# Fitting an antibody to a Shewanella Cro/CI regulator

A histidine sits on a short loop between helices in our target, a Cro/CI family transcriptional regulator from Shewanella. The site around it offers both polar side chains and a leucine-rich surface.

The target sequence: MKTQDAINHFGGDDKAGRKTLAQTLHISQASVSQWGENVPRLQALLLEKITNGALKANDPLLVQLQLNHAA

The starting antibody Fv: VH: QVQLVESGPEMRKPGESLKISCKTSGYTFTNAYIAWVRQLPGKGLQWMGIIDPLDSEIRYHPSVQGHVTMSTDSSLTTAYLQWSSLKASDTGIYYCARFDVDSNYDDEWASWGQGTLVTVSS VL: DIQLTQSPDSLAVSLGERATINCKSSQSLAGNPVLFLYMAWYQHKSGQPPKLLFFWVSIRQSGVSDRFSGSGSGTDFTLTIDNLQAEDVALYYCQHFSYGSLNFGQGTKLEIK

This is the structural model for those sequences.
Amino acid sequence: MKTQDAINHFGGDDKAGRKTLAQTLHISQASVSQWGENVPRLQALLLEKITNGALKANDPLLVQLQLNHAA
Amino acid sequence: QVQLVESGPEMRKPGESLKISCKTSGYTFTNAYIAWVRQLPGKGLQWMGIIDPLDSEIRYHPSVQGHVTMSTDSSLTTAYLQWSSLKASDTGIYYCARFDVDSNYDDEWASWGQGTLVTVSS
Amino acid sequence: DIQLTQSPDSLAVSLGERATINCKSSQSLAGNPVLFLYMAWYQHKSGQPPKLLFFWVSIRQSGVSDRFSGSGSGTDFTLTIDNLQAEDVALYYCQHFSYGSLNFGQGTKLEIK
């Protein structure tokens, strides 16, 4: 998952997108600002789950997470 | 291999100052959060605060806000917990913990120091 | 801010039997997948640091026995220990993570009957 694709999904500009990502993921904004070209693995998995596949991590661990239903 | 090594046991009197340390290794220090978690006598685990070493942003639990200070030294890859004036009720075990919510899965999501026993008595 | 209540406070279970520990959040997390997934379980033995068992409700940490399982639904989260062994005697905690809130449950003491 490209960091820029995640930013674009959550905001109209990069500053708003990073702020919304940090709020959505319940992490510090400094953490999001440190992401390189790719979203870190665990955050990419979480983003694929919460976007219902609109953002793709393409990670086999996601199958295990799909067994955990938010009821 | 991620390691958090805390400073040794401390004995103090009420009103004295204390600074304990958590030396980290095996990861890039600014890539994970450091939290302090205490266990007071007869109590469970209670979080005290969390710091992002990247920008030194700190969030304290309200029960310790204004009583303790958290800090880091990135050149030493070390986190600190400090009291300017200890109370007898501060007696307990103090853990540092690393939370790497941004990990690439090869790192543990959470890793813990061995704990520092702090005893505050007259 | 998510408060956690564990039940029971203590339990005694015979060797080889199943132990079940519950953790209840102060509000339903079903409508927020991020907050729902930020649940972890720890084992804490006297004289040792806490040991991570599960993160994200049910993701087993490397080195944790397959006798342990974690699950959750809405406000209710469960740690299950099958085929209980003497080495499983410990305090167990659920924990919810958010930057600015890392609340633990009050703990559950597990003993051998």

That histidine is His26. Target residues carry no prefix, while H: and L: mark the antibody's heavy and light chains, each numbered sequentially. Every structure and outcome here reflects how a prediction model sees the interface, and none comes from a laboratory. Each round tests one or more swaps against the parent, the best design so far.

## The central heavy loop and the light-chain rim

What happens with arginine in place of H:Val101? This CDR-H3 valine rests against Ile27, its backbone hydrogen-bonded to Gln43. The ranking hardly moves, so the parent stays. Arginine reaches Ser28 and Ser31 with hydrogen bonds but gives up the valine's contacts, perhaps an even trade.

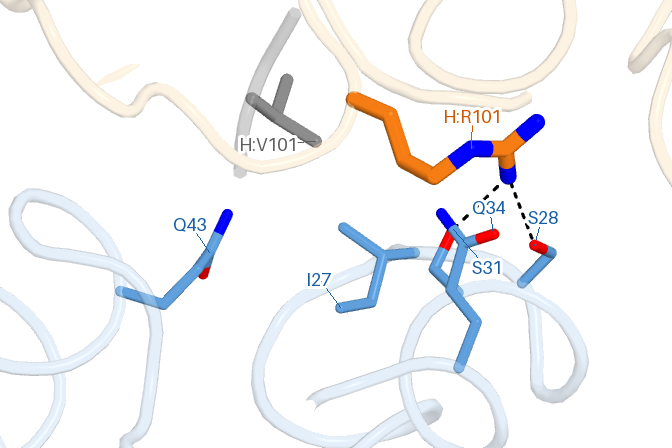
Arginine (orange) in place of H:Val101 (gray), with target residues including Ile27, Ser28 and Ser31 in blue. In every panel, a dashed line is a polar contact in that particular model; some don't hold up in repeat predictions, and the text doesn't count them.

How about glutamate in place of H:Ser103, whose backbone bonds to that of Leu42? The prediction is level, and serine remains. Glutamate only grazes Arg41 and Leu42, forming no salt bridge despite the nearby positive charge.

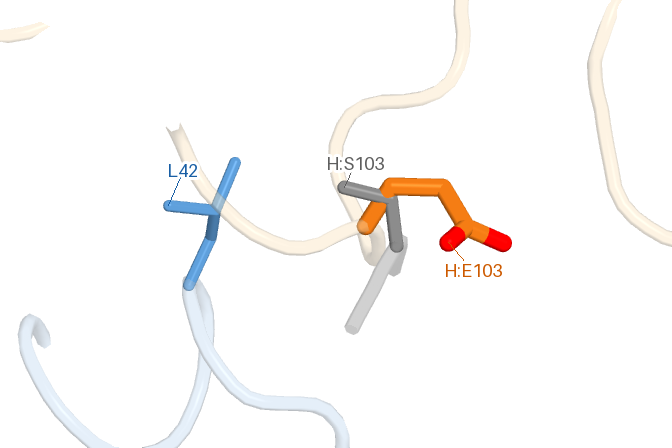
Glutamate in place of H:Ser103, beside Leu42.

What does aspartate do in place of L:Asn32, a CDR-L1 residue that just brushes His26? It ranks about the same and is not kept. Aspartate lies against the histidine and hydrogen-bonds to it, a natural pairing that makes no clear difference here.

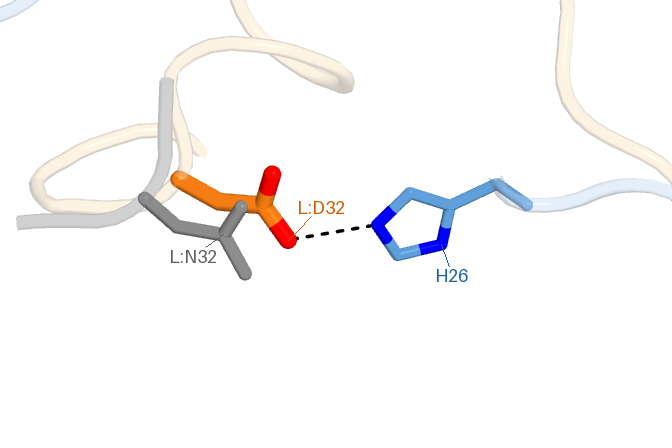
Aspartate in place of L:Asn32, beside His26.

And isoleucine in place of H:Ser103, the backbone partner of Leu42? This ranks worse. The model no longer settles on a reliable pose, so new contacts cannot be read. Isoleucine branches close to the backbone, unlike serine or glutamate, and may strain the loop.

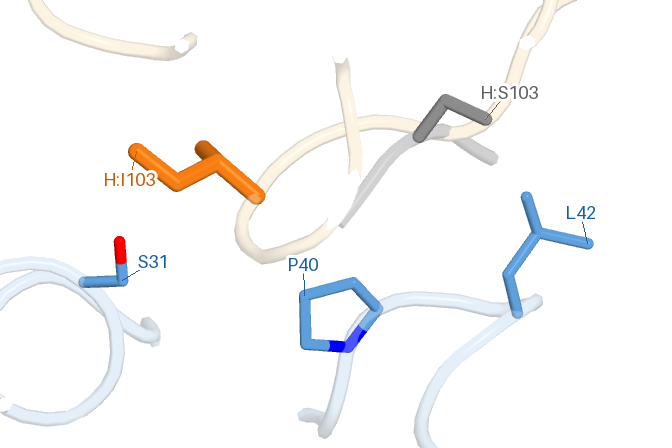
Isoleucine in place of H:Ser103, overlaid on the parent's pose near Ser31, Pro40 and Leu42.

What follows from serine in place of L:Phe36, whose ring leans on His69? The variant comes out behind in the prediction, with its placement uncertain. A small polar group may be unable to replace the ring's packing or its support for CDR-L1.

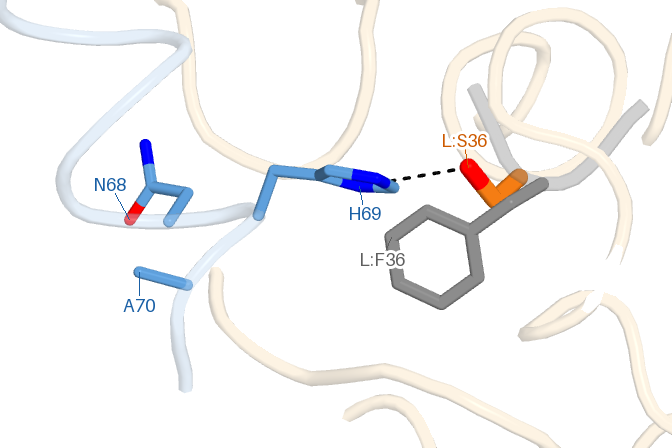
Serine in place of L:Phe36, with Asn68, His69 and Ala70.

Back at the backbone bond to Leu42, how does tyrosine fare in place of H:Ser103? It roughly ties with the parent, still the starting design. The ring lies against Leu42, perhaps offsetting the lost bond, so bulk alone seems an unlikely cause of isoleucine's result.

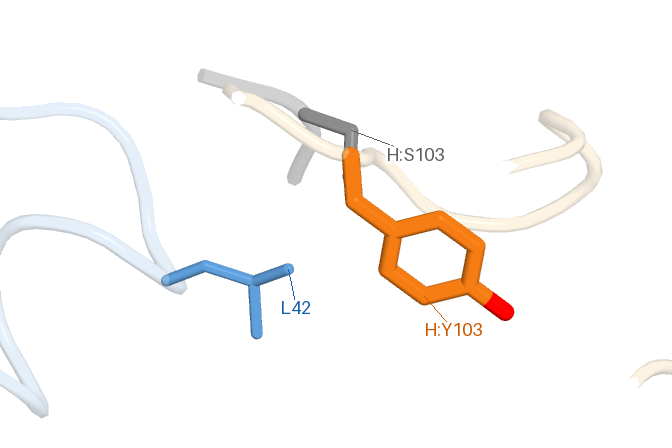
Tyrosine in place of H:Ser103, beside Leu42.

What if we combine glutamate in place of H:Asp52, arginine in place of H:Val101 and aspartate in place of L:Asn32? The old CDR-H2 aspartate bonds to Ser28, the valine meets Ile27 and Gln43, and the asparagine skims His26. The combination ranks far better and becomes the parent.

H:Arg101 now bonds to Ser31 while preserving the Ile27 packing and the backbone bond to Gln43. L:Asp32 bonds to His26, H:Glu52 only brushes Ser28, and L:Leu37 gains contact with Leu65. The swaps at H:101 and L:32 are each neutral alone and the glutamate is untested alone, so they may cooperate, but none can claim the credit.

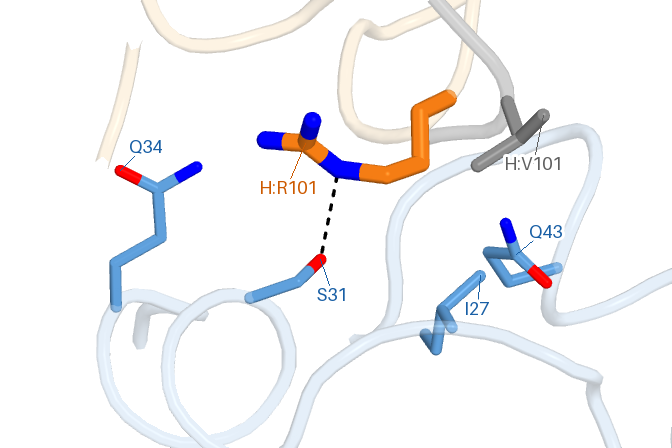
Arginine in place of H:Val101, with Ile27, Ser31, Gln34 and Gln43.

## The leucine patch and the histidine loop

What would you expect from leucine in place of L:Trp56? This CDR-L2 tryptophan covers Leu42, Leu45, Leu46 and Leu65, and its backbone bonds to Asn68. Leucine comes out ahead in the prediction and is carried forward. It retains Leu42, Leu46 and Leu65, while across the interface H:Thr30 gains a hydrogen bond to Gln34. A smaller hydrophobic group may let the whole antibody settle more comfortably.

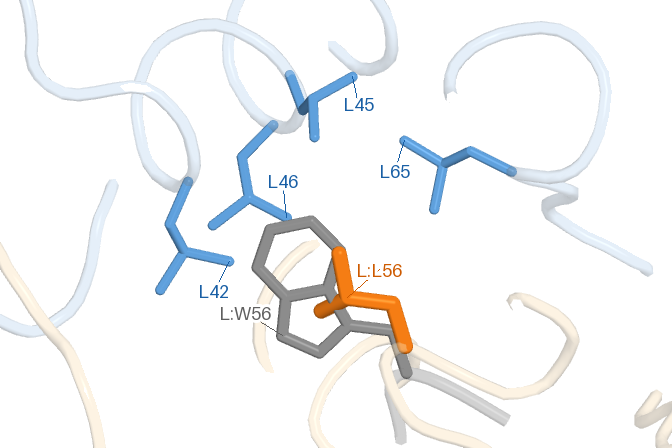
Leucine in place of L:Trp56, among Leu42, Leu45, Leu46 and Leu65.

Where does isoleucine in place of L:Leu35, which rests on His26, leave us? The ranking is essentially unchanged, and leucine stays. Isoleucine makes the same contact, suggesting that either shape can cover the ring.

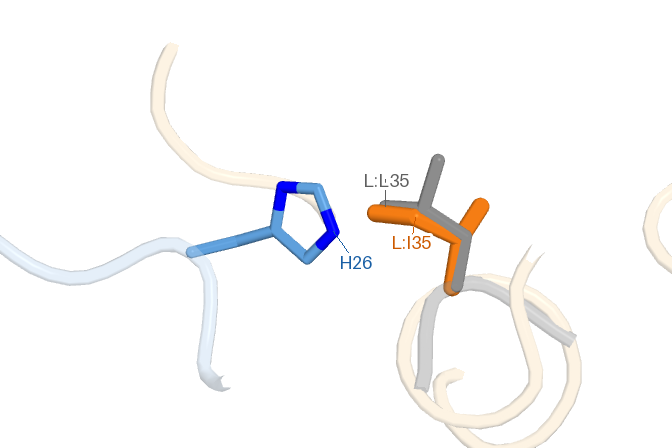
Isoleucine in place of L:Leu35, beside His26.

## From Gln34 across to Ile50

What about arginine in place of H:Tyr33? This CDR-H1 tyrosine bonds to Ser28 and Ser31 in the starting design, but in the parent it merely skirts His26 and Ile27. The swap is expected to hurt. Arginine finds no lasting partner, and H:Thr30 and H:Asn31 lose their bonds to Gln34, so the ring may help position its loop.

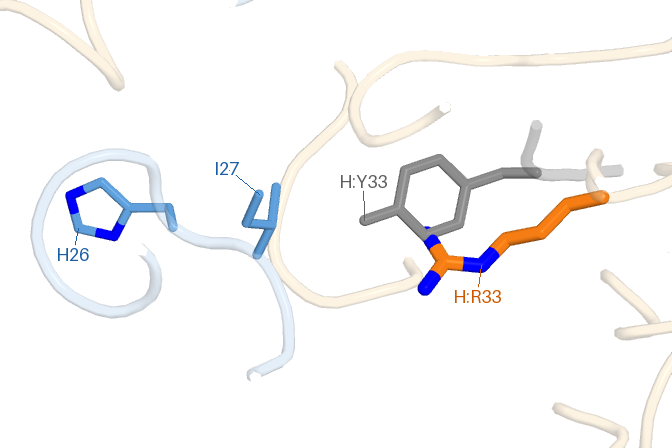
Arginine in place of H:Tyr33, near His26 and Ile27.

How does the design respond to glutamate in place of H:Asp55, proline in place of H:Arg101 and phenylalanine in place of H:Ser103? The arginine engages Ile27, Ser31 and Gln43, whereas the aspartate lightly touches Ser28 and the serine now only skims Pro40 through Leu42. The trio ranks far lower. Proline keeps just the backbone bond to Gln43, phenylalanine meets Leu42, and glutamate grazes Ala30. Bonds from H:Asn31 to Gln34 and H:Glu52 to Ser28 also disappear. Losing arginine is a plausible cause, though this round cannot separate the swaps.

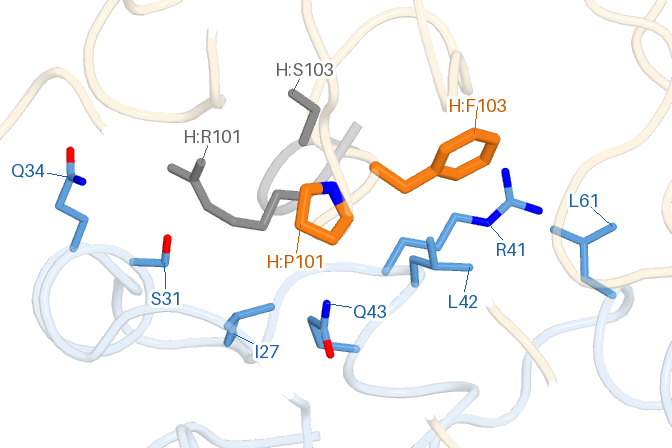
Proline in place of H:Arg101 and phenylalanine in place of H:Ser103, with Ile27, Ser31, Leu42 and Gln43.

What comes of arginine in place of H:Asn31, a hydrogen-bond partner of Gln34? It ranks lower. The longer side chain scarcely reaches Gln34, and H:Arg101 trades its Ile27 packing and Ser31 bond for a bond to the His26 backbone. A compact amide probably fits this polar network better.

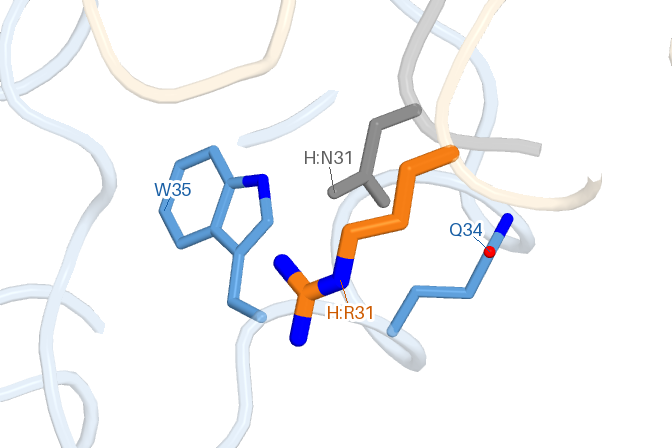
Arginine in place of H:Asn31, near Gln34 and Trp35.

Now what of leucine in place of H:Asn31, leucine in place of L:Pro33 and glutamine in place of L:Val34? The asparagine bonds to Gln34, the proline sits against Ile50, and the valine nestles among Leu25, His26 and Ile50. This design falls far behind in the prediction, and no dependable pose emerges. Removing a polar partner, loosening a loop and putting an amide on a hydrophobic surface could each contribute.

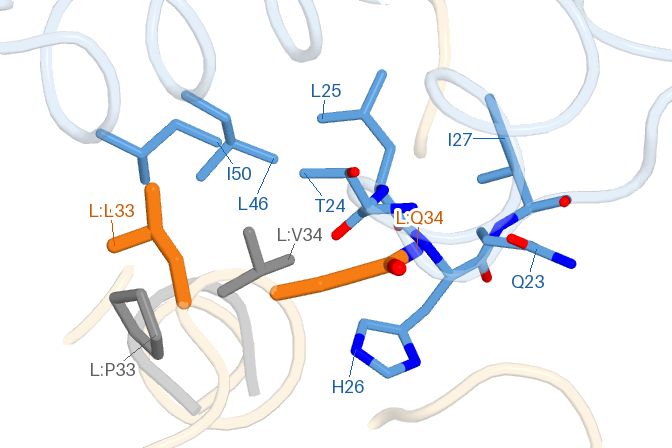
Glutamine in place of L:Val34 and leucine in place of L:Pro33, overlaid on the parent's pose near Leu25, His26 and Ile50.

## The edges at Gln64 and Ser28

What changes with threonine in place of L:Ser58, which bonds to the backbone of Gln64? The design holds its rank, and serine is retained. Threonine preserves that bond, adds one to Asn68 and touches Leu67 and Asn68. These extras may count for little because they lie on the target's possibly mobile tail.

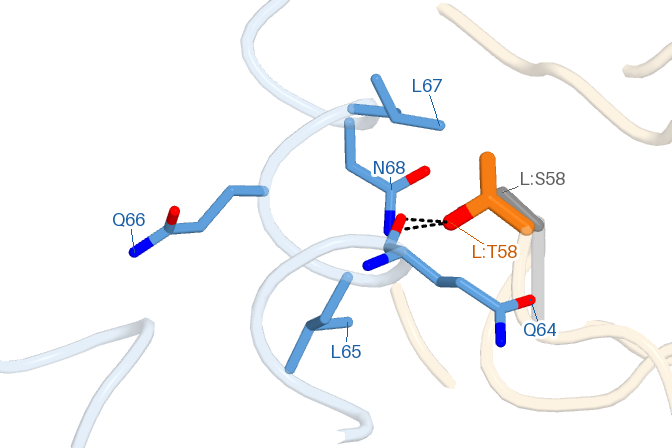
Threonine in place of L:Ser58, with Gln64 through Asn68.

And phenylalanine in place of L:Tyr99, the CDR-L3 residue lying against Ser28? The swap is expected to help, and it joins the parent. Phenylalanine has no consistent contact with the target, so the contacts leave the benefit of dropping the hydroxyl unexplained.

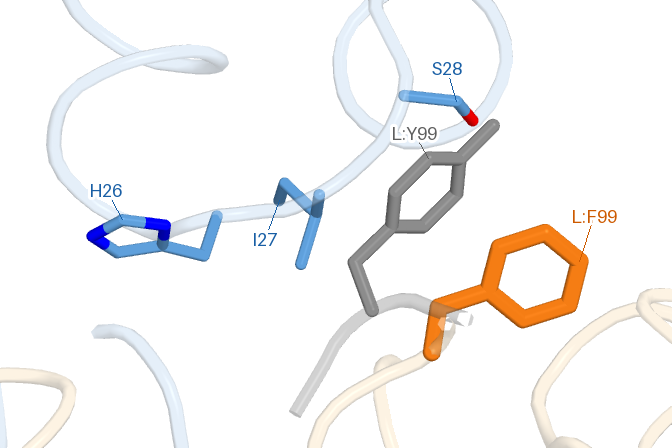
Phenylalanine in place of L:Tyr99, near His26, Ile27 and Ser28.

## The polar surface around Ser31

How does leucine do in place of H:Arg101, which lies along Ile27 and bonds to Ser31 and Gln43? It ranks far worse. Leucine keeps the Ile27 packing and the backbone bond to Gln43, but its side chain cannot bond to Ser31. H:Asp102 also loses its bond to Gln34, and H:Trp109 leaves Leu42. Arginine's polar tip appears important in this parent, even though valine does about as well in the starting design.

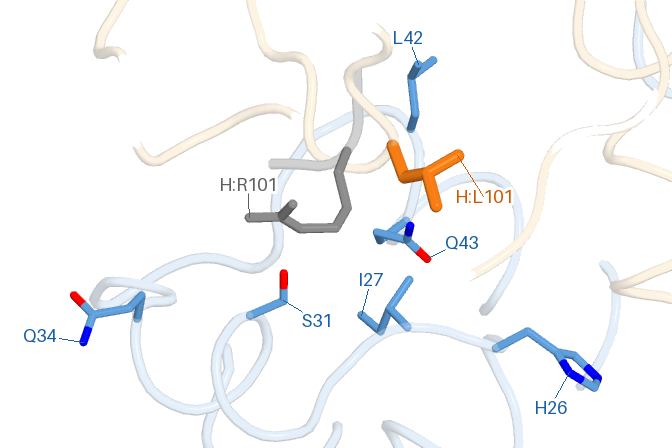
Leucine in place of H:Arg101, with Ile27, Ser31, Gln34 and Gln43.

What happens with asparagine in place of H:Asp102, tyrosine in place of L:Phe36 and glutamine in place of L:Arg60? The aspartate bonds to Ser31, Gln34 and Trp35 and touches Pro40, the phenylalanine now brushes Asn68, and the arginine's backbone bonds to Gln64. The variant ranks much lower. Asparagine keeps only the Ser31 bond, tyrosine finds no stable contact, and glutamine preserves the backbone bond. An amide may be a poor substitute for a carboxylate that accepts hydrogen bonds on both oxygens, but the other swaps could share the blame.

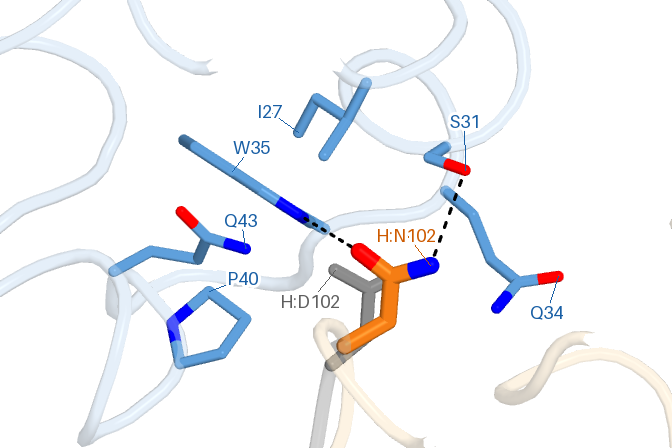
Asparagine in place of H:Asp102, with Ser31, Gln34, Trp35 and Pro40.

## The whole interface

The best design overall carries H:Glu52, H:Arg101, L:Asp32, L:Leu56 and L:Phe99. It ranks far higher than the start, and its interface is predicted with confidence.

Its sequence: VH: QVQLVESGPEMRKPGESLKISCKTSGYTFTNAYIAWVRQLPGKGLQWMGIIEPLDSEIRYHPSVQGHVTMSTDSSLTTAYLQWSSLKASDTGIYYCARFDRDSNYDDEWASWGQGTLVTVSS VL: DIQLTQSPDSLAVSLGERATINCKSSQSLAGDPVLFLYMAWYQHKSGQPPKLLFFLVSIRQSGVSDRFSGSGSGTDFTLTIDNLQAEDVALYYCQHFSFGSLNFGQGTKLEIK

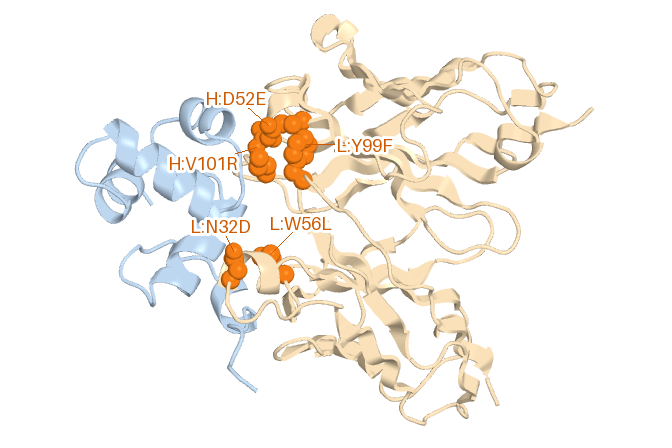
The final complex, with the target pale blue, the antibody pale orange and the changed side chains as orange spheres.

So what does this target want? On its polar face, the predictions favor arginine at H:101 spanning Ile27 and Ser31, in the company of glutamate at H:52 by Ser28 and aspartate at L:32 by His26. They also favor a short amide at H:31 for Gln34 and, less certainly, a carboxylate at H:102 for Ser31, Gln34 and Trp35.

On the hydrophobic face, they favor leucine over tryptophan at L:56, against Leu42, Leu46 and Leu65, and probably compact nonpolar residues at L:33 and L:34 against Ile50. Rings look worth keeping at H:33 and L:36 despite little direct contact, and phenylalanine is preferred to tyrosine at L:99.

The predictions argue against arginine at H:31 or H:33, isoleucine at H:103, and trading H:Arg101 for a nonpolar residue once the surrounding polar network is in place.